Designing a nanobody against a Rothia DUF2218 protein

The target is a DUF2218 domain-containing protein from Rothia: MSDSAYPALETLTARSRALVATDRPARYAKQLASHFGHKILAEEIADGHRLTFNRDGNFGGYADILVQPLDGADRLILHVYAEDAEKRERLEQVVGGHLERFGEKDGLVVTFTPGD

The starting nanobody, numbered sequentially along its chain: QVQLVESGGGVVQTGDSLMLSCTVSGHLFDFFPYGWFRQTPRKQREFVAAIGDSGSNTIYGNSVKGRFTVSRDNAKNMVYLRMNSLKPEDTAVYFCAVFNNLTTRYDSEKGADYWGQGTQVTVSS

The two are predicted to dock like this:
């Protein structure tokens, strides 16, 4: 039985992921989570934070900001979960765009790949 | 898809004030910048004003600085342009636009992704 006011993650079939190339994954992860935490619910999860995009009952989806080891180094990984492709793309624009703005001097590029 | 609809245009006299509204549909209004541009039949679109996603970062074109004020109401998904001390030179179709790429410049039409249909403002001398 659901104990949340928001849709269960497993019901969100429009998904994408971005592996962000950076030498500073933890710094950018912290900056991104802190920025959004002023506007929306940001919760600690394993390896990072989950952002819940909901405005007055208009649910936009979840975004997970993760720092996970890969090939001997920590990597910044973003996941987007949404109800449909339009919402997924909108979330990609929001989360990816803000991260790119924060990392502009480092030339950060955030590219989401749709998928499981 | 994001849709933008301008309203509040009309015919006014030199020196009058007018407020334009832009109603924005679609998701995550709060997280994007918006801008106002204007166009006469013989000229390229001219930047008028823009407002950042924070609501406090505003930019104005040189020809409107001090006379126009851009604002937004995130609860209503609205962007506003208050136009004071109107002149015949302000006669144009006014367009609202959204900038989906947060690293683009807000004062260039090249950075805008979606546009409204426009609202006519005519300032009589």

All structures and binding outcomes here are predictions from modeled interfaces, not measurements.

Does F32L make the nanobody stick better to the target? No, predicted binding is far worse than for the starting design. F32, in CDR1, lies against the target's helical residues R90, Q93 and V94. The mutant has no reliably modeled complex, suggesting that leucine cannot replace the broad aromatic ring. F32 stays.

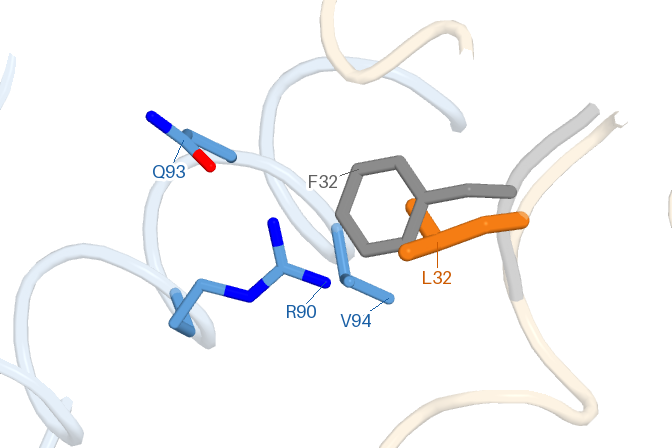
F32L beside target R90, Q93 and V94, with the old side chain gray, the new one orange and target residues blue. Only one of the repeated predictions is pictured each time, with dashes for its possible hydrogen bonds; the text follows the consensus of the predictions, so the two can differ.

What does L28F do to predicted affinity? It raises it. This CDR1 leucine nestles among target F53, R90, L91 and V94. Phenylalanine keeps those contacts and reaches G60, probably filling the largely hydrophobic site better. The binder's H27 loses hydrogen bonds to target N58 and R90, while its N74 gains a backbone hydrogen bond to target R55. This becomes the best design so far.

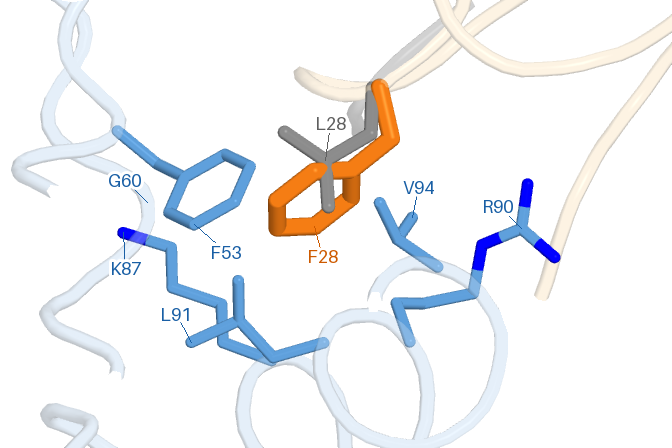
L28F among target F53, G60, K87, R90, L91 and V94.

Is it true that S108D would leave binding unaffected? Yes, the prediction is essentially unchanged. Neither side chain at this CDR3 position steadily touches the target. The binder's V2 loses contact with target R90 at no evident cost, and S108 stays.

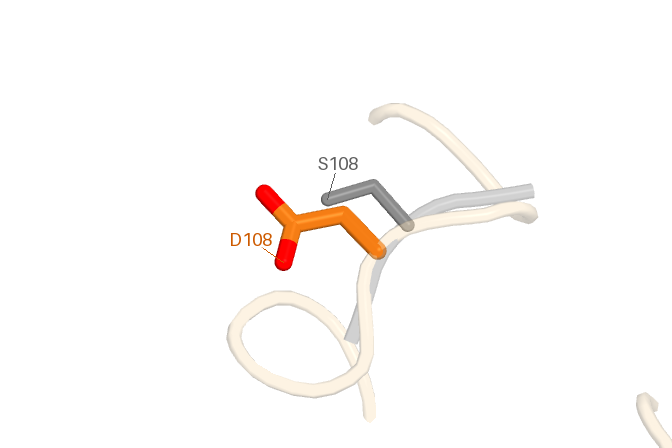
S108D, with no target residue close enough to draw.

Is binding lost with D30P? Yes, predicted binding declines. D30, in CDR1, forms a salt bridge with target R55 and a backbone hydrogen bond to target K39. Proline merely rests against R55, and the binder's V2 loses contact with target R90. The missing negative charge is a likely cause, and D30 stays.

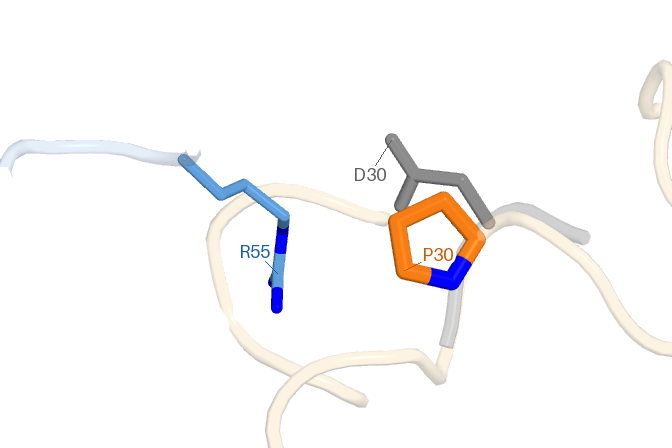
D30P beside target R55.

What is the predicted consequence of combining F31Y, D53T, N100S and L102R? Decline, and a large one. Binder F31 normally sits among target F36, K39, F53 and V94, while D53, in CDR2, pairs with target K39 and R101. In CDR3, N100 hydrogen-bonds to target R90, and L102 covers target G97 and H98. The mutant cannot be placed reliably, no single mutation can be blamed, and none is kept.

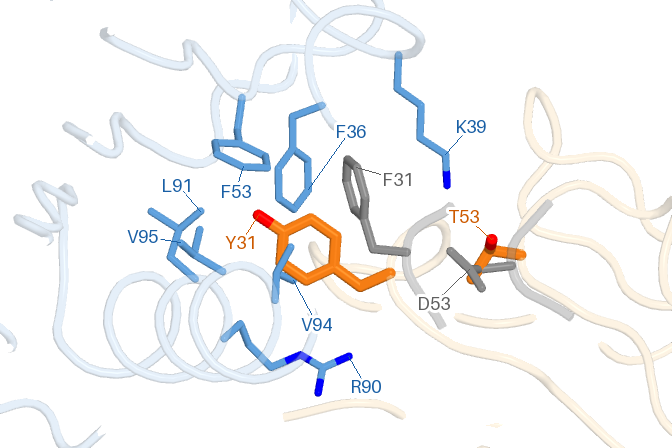
F31Y and D53T laid onto the earlier pose, near target F36, K39, F53 and V94.

True or false: F28P would outperform the best design so far? False, it is predicted to bind far worse, with no dependable binding geometry. Proline probably leaves the space among target F53, G60, R90, L91 and V94 underfilled, and may distort CDR1. F28 stays.

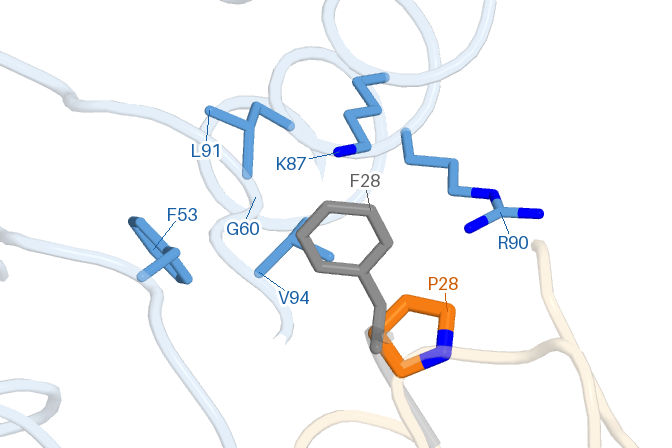
F28P among target F53, G60, K87, R90, L91 and V94.

Do D30E, D53E, T103V and A112Y together make the binder stick better? Yes, predicted binding improves. E30 keeps the salt bridge to target R55. E53 retains the salt bridges to target K39 and R101 and the hydrogen bond to H98, and now also leans against H98. In CDR3, V103 adds target E104 to threonine's contacts with E100 and R101, while position 112 still makes no lasting contact. Binder F31 also reaches target I40, and L102 reaches R101. Longer acids and a more hydrophobic CDR3 may both help, but the credit cannot be divided. All four carry forward.

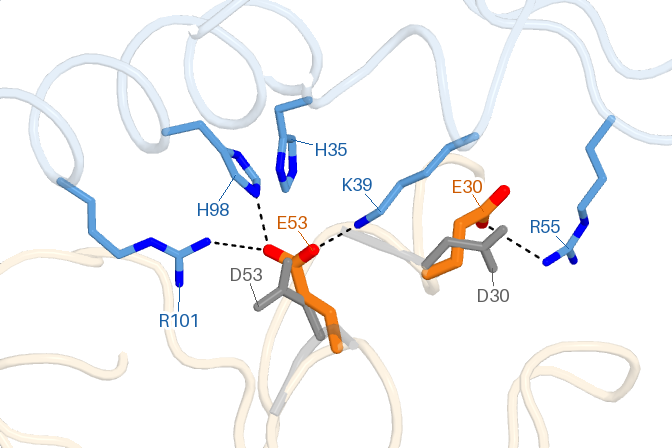
D53E and D30E with target H35, K39, R55, H98 and R101.

What does E53A do to predicted affinity? It reduces it sharply, leaving no trustworthy model of the complex. Alanine can neither pair with target K39 and R101 nor hydrogen-bond to H98, so this basic patch appears to need an acidic partner. E53 stays.

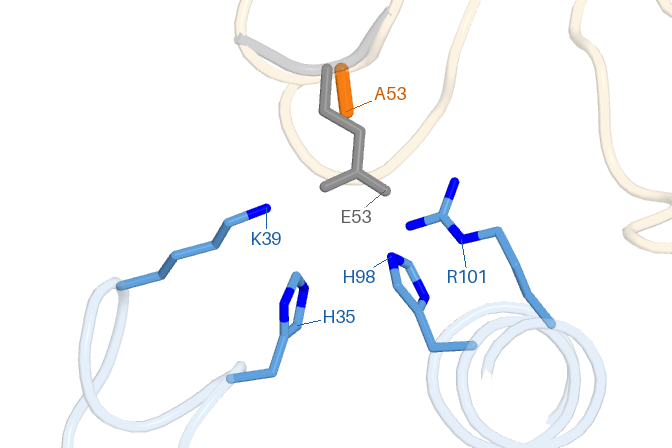
E53A laid onto the earlier pose, near target H35, K39, H98 and R101.

Would E30Q leave binding unaffected? No, predicted binding drops steeply, and the binder's placement becomes uncertain. Glutamine is about the size of glutamate but uncharged, which points to the salt bridge with target R55 as what matters. E30 stays.

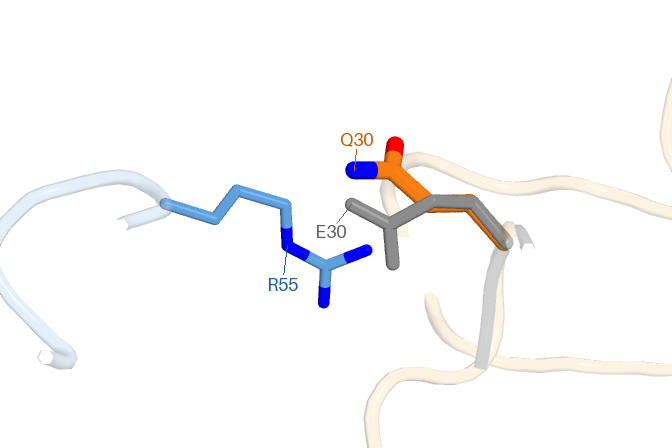
E30Q laid onto the earlier pose, beside target R55.

Is binding lost with N100V? No, the prediction shows a gain. By now the binder's N100 only rests against target Q93, without its earlier hydrogen bond to R90, and valine touches the same residue. The contacts do not explain the gain, though a small nonpolar group may be easier to bury here. V100 carries forward.

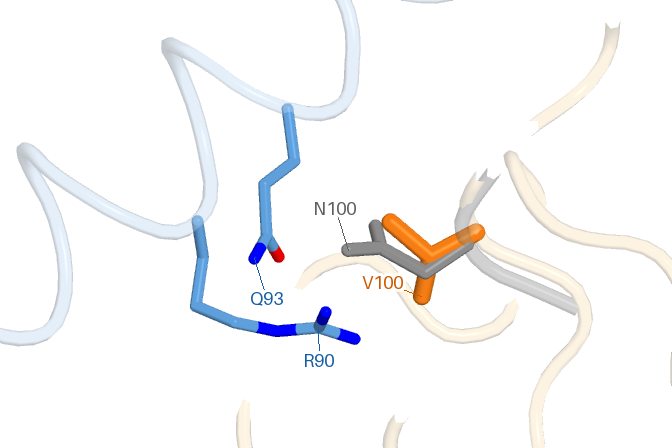
N100V beside target R90 and Q93.

What verdict describes the predicted effect of F32I? Decline, a severe one, with no convincing bound arrangement. Like leucine, isoleucine is hydrophobic but lacks a flat ring, strengthening the inference that target R90, Q93 and V94 favor an aromatic face. F32 stays.

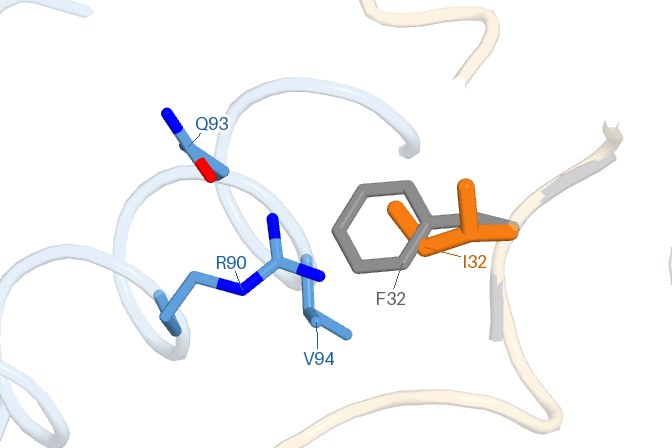
F32I laid onto the earlier pose, near target R90, Q93 and V94.

True or false: S108D would outperform the best design so far, now that other positions have changed? False, the two are predicted to roughly tie. Again neither serine nor aspartate holds a contact with the target, and S108 stays.

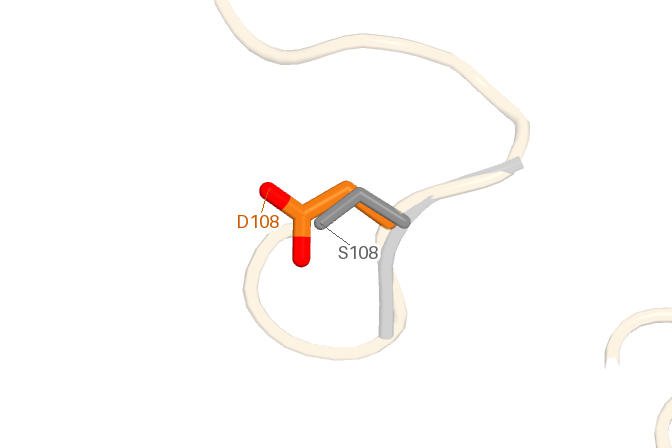
S108D, with no target residue within drawing range.

Do the CDR3 mutations V100L, L102P, V103T and Y106L improve the binder's grip? No, predicted binding is far worse. L100 only grazes target Q93, P102 keeps target G97 and R101 but loses H98, and T103 gives up valine's contacts with target E100 and E104. Position 106 has no steady contact either way, and binder H27 loses target K87. The loop seems to loosen its hold on the helix, though individual effects are unresolved. None is kept.

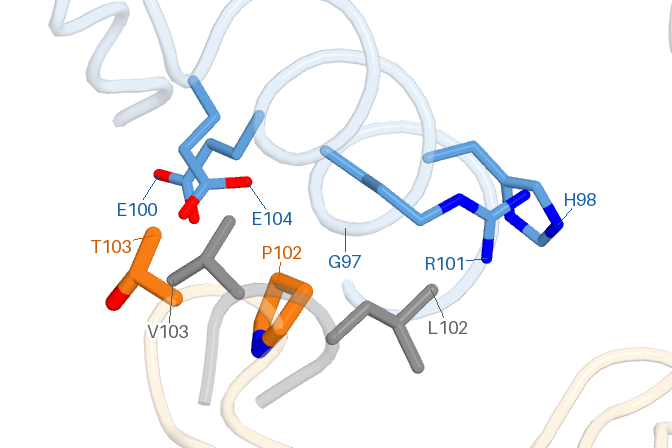
L102P and V103T near target G97, H98, E100, R101 and E104.

What do F28Y and F31L together do to predicted affinity? They reduce it greatly, and the modeled complex becomes unreliable. Tyrosine adds a hydroxyl to the ring that sits by target F53, L91 and V94, while leucine removes the ring lying among target F36, K39, I40, F53 and V94. Either could spoil the hydrophobic fit, and both phenylalanines stay.

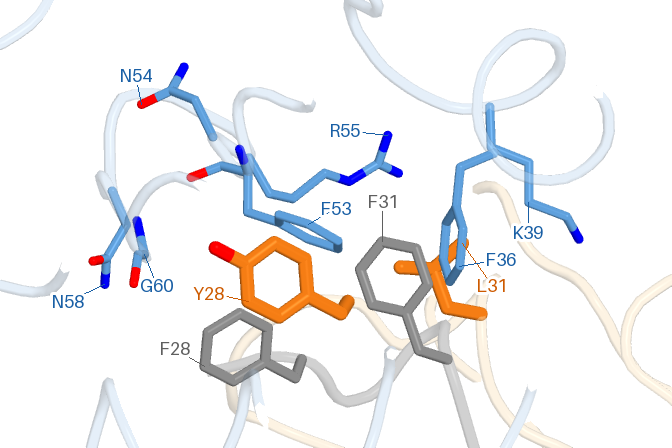
F28Y and F31L near target F36, K39, F53, R55, N58 and G60.

Is it true that E30W with E53S would leave binding unaffected? No, predicted binding falls a long way, with no credible docking arrangement. The pair removes the charges facing target R55, K39 and R101, consistent with the earlier losses at each position. Both glutamates stay.

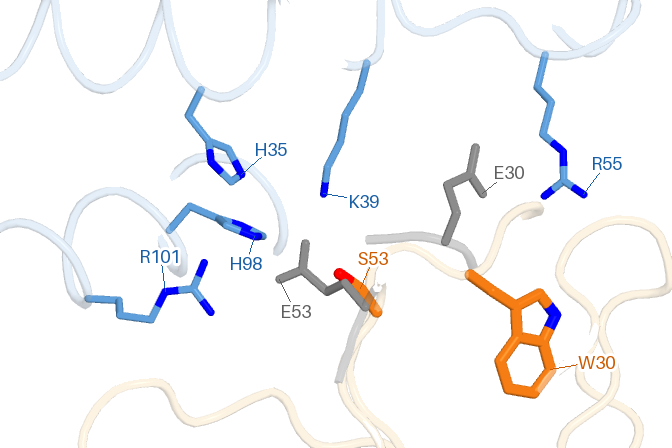
E53S and E30W laid onto the earlier pose, near target H35, K39, R55, H98 and R101.

Is binding lost with S54D and D113S? No, it is predicted to strengthen. Neither position, 54 in CDR2 or 113 in CDR3, steadily touches the target before or after, so contacts offer no explanation. An extra acid near the target's basic patch might help at a distance, but neither mutation is tested alone. Both carry forward.

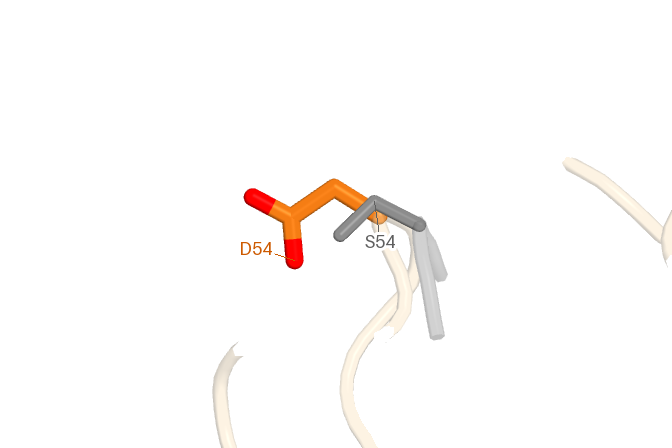
S54D, with no target residue near enough to show.

What is the predicted binding consequence of F99H? None, essentially. Neither ring at this CDR3 position makes lasting contact with the target, which may explain the tolerance. F99 stays.

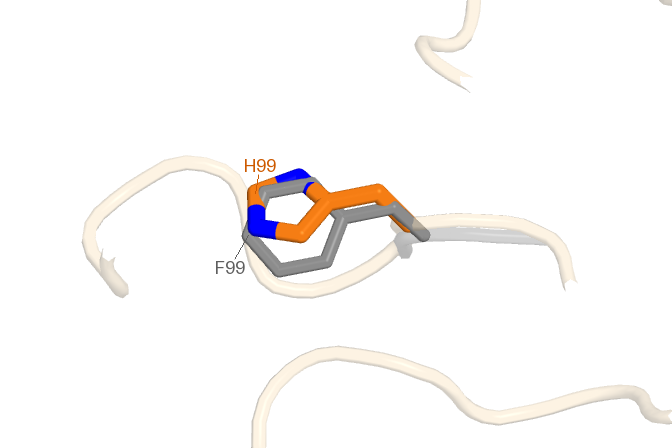
F99H, with no target residue close enough to draw.

True or false: F32Q with E53I would outperform the best design so far? False, it is predicted to fall far short, and its position on the target is unresolved. It removes both the ring against target R90, Q93 and V94 and the acid between target K39 and R101. Either loss could suffice, and neither mutation is kept.

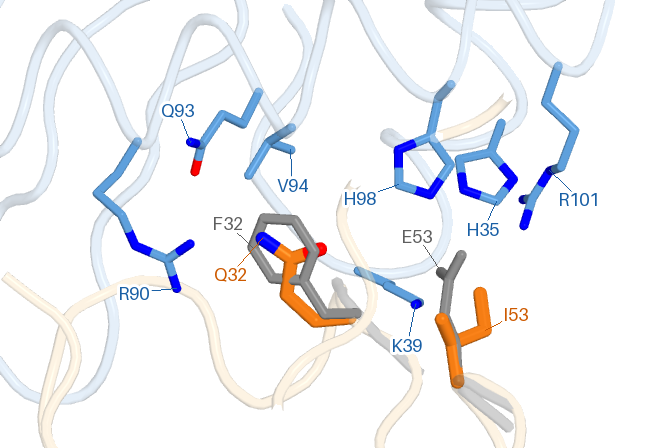
E53I and F32Q laid onto the earlier pose, near target K39, R90, Q93, V94, H98 and R101.

Which design comes out best overall? The one carrying L28F, D30E, D53E, S54D, N100V, T103V, A112Y and D113S, which has a confidently modeled interface and is predicted to bind far better than the start.

Its sequence is: QVQLVESGGGVVQTGDSLMLSCTVSGHFFEFFPYGWFRQTPRKQREFVAAIGEDGSNTIYGNSVKGRFTVSRDNAKNMVYLRMNSLKPEDTAVYFCAVFVNLVTRYDSEKGYSYWGQGTQVTVSS

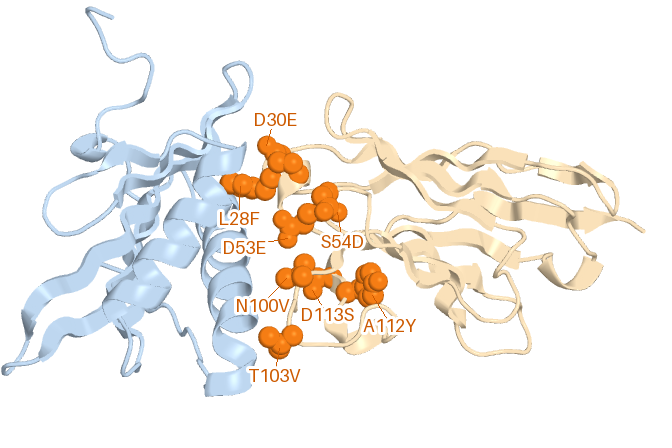
The final complex, with the target pale blue, the binder pale orange and the changed side chains as orange spheres.

So what does this target want from a binder? The predictions favor phenylalanines at binder positions 28, 31 and 32, covering the surface around target F36, F53, R90, L91 and V94. They favor acids at binder 30, facing target R55, and at 53, facing target K39, H98 and R101, with glutamate at both in the best design. In CDR3 they favor the nonpolar V100, L102 and V103 along the target helix from Q93 to E104. The evidence for binder positions 31, 102 and 103 comes only from combined mutations.

The predictions argue against neutralizing either acid, replacing the ring at binder 32 with an aliphatic side chain, or putting proline at 28 or 30. The mutations tried at binder 99 and 108, which lack steady target contacts, make little predicted difference.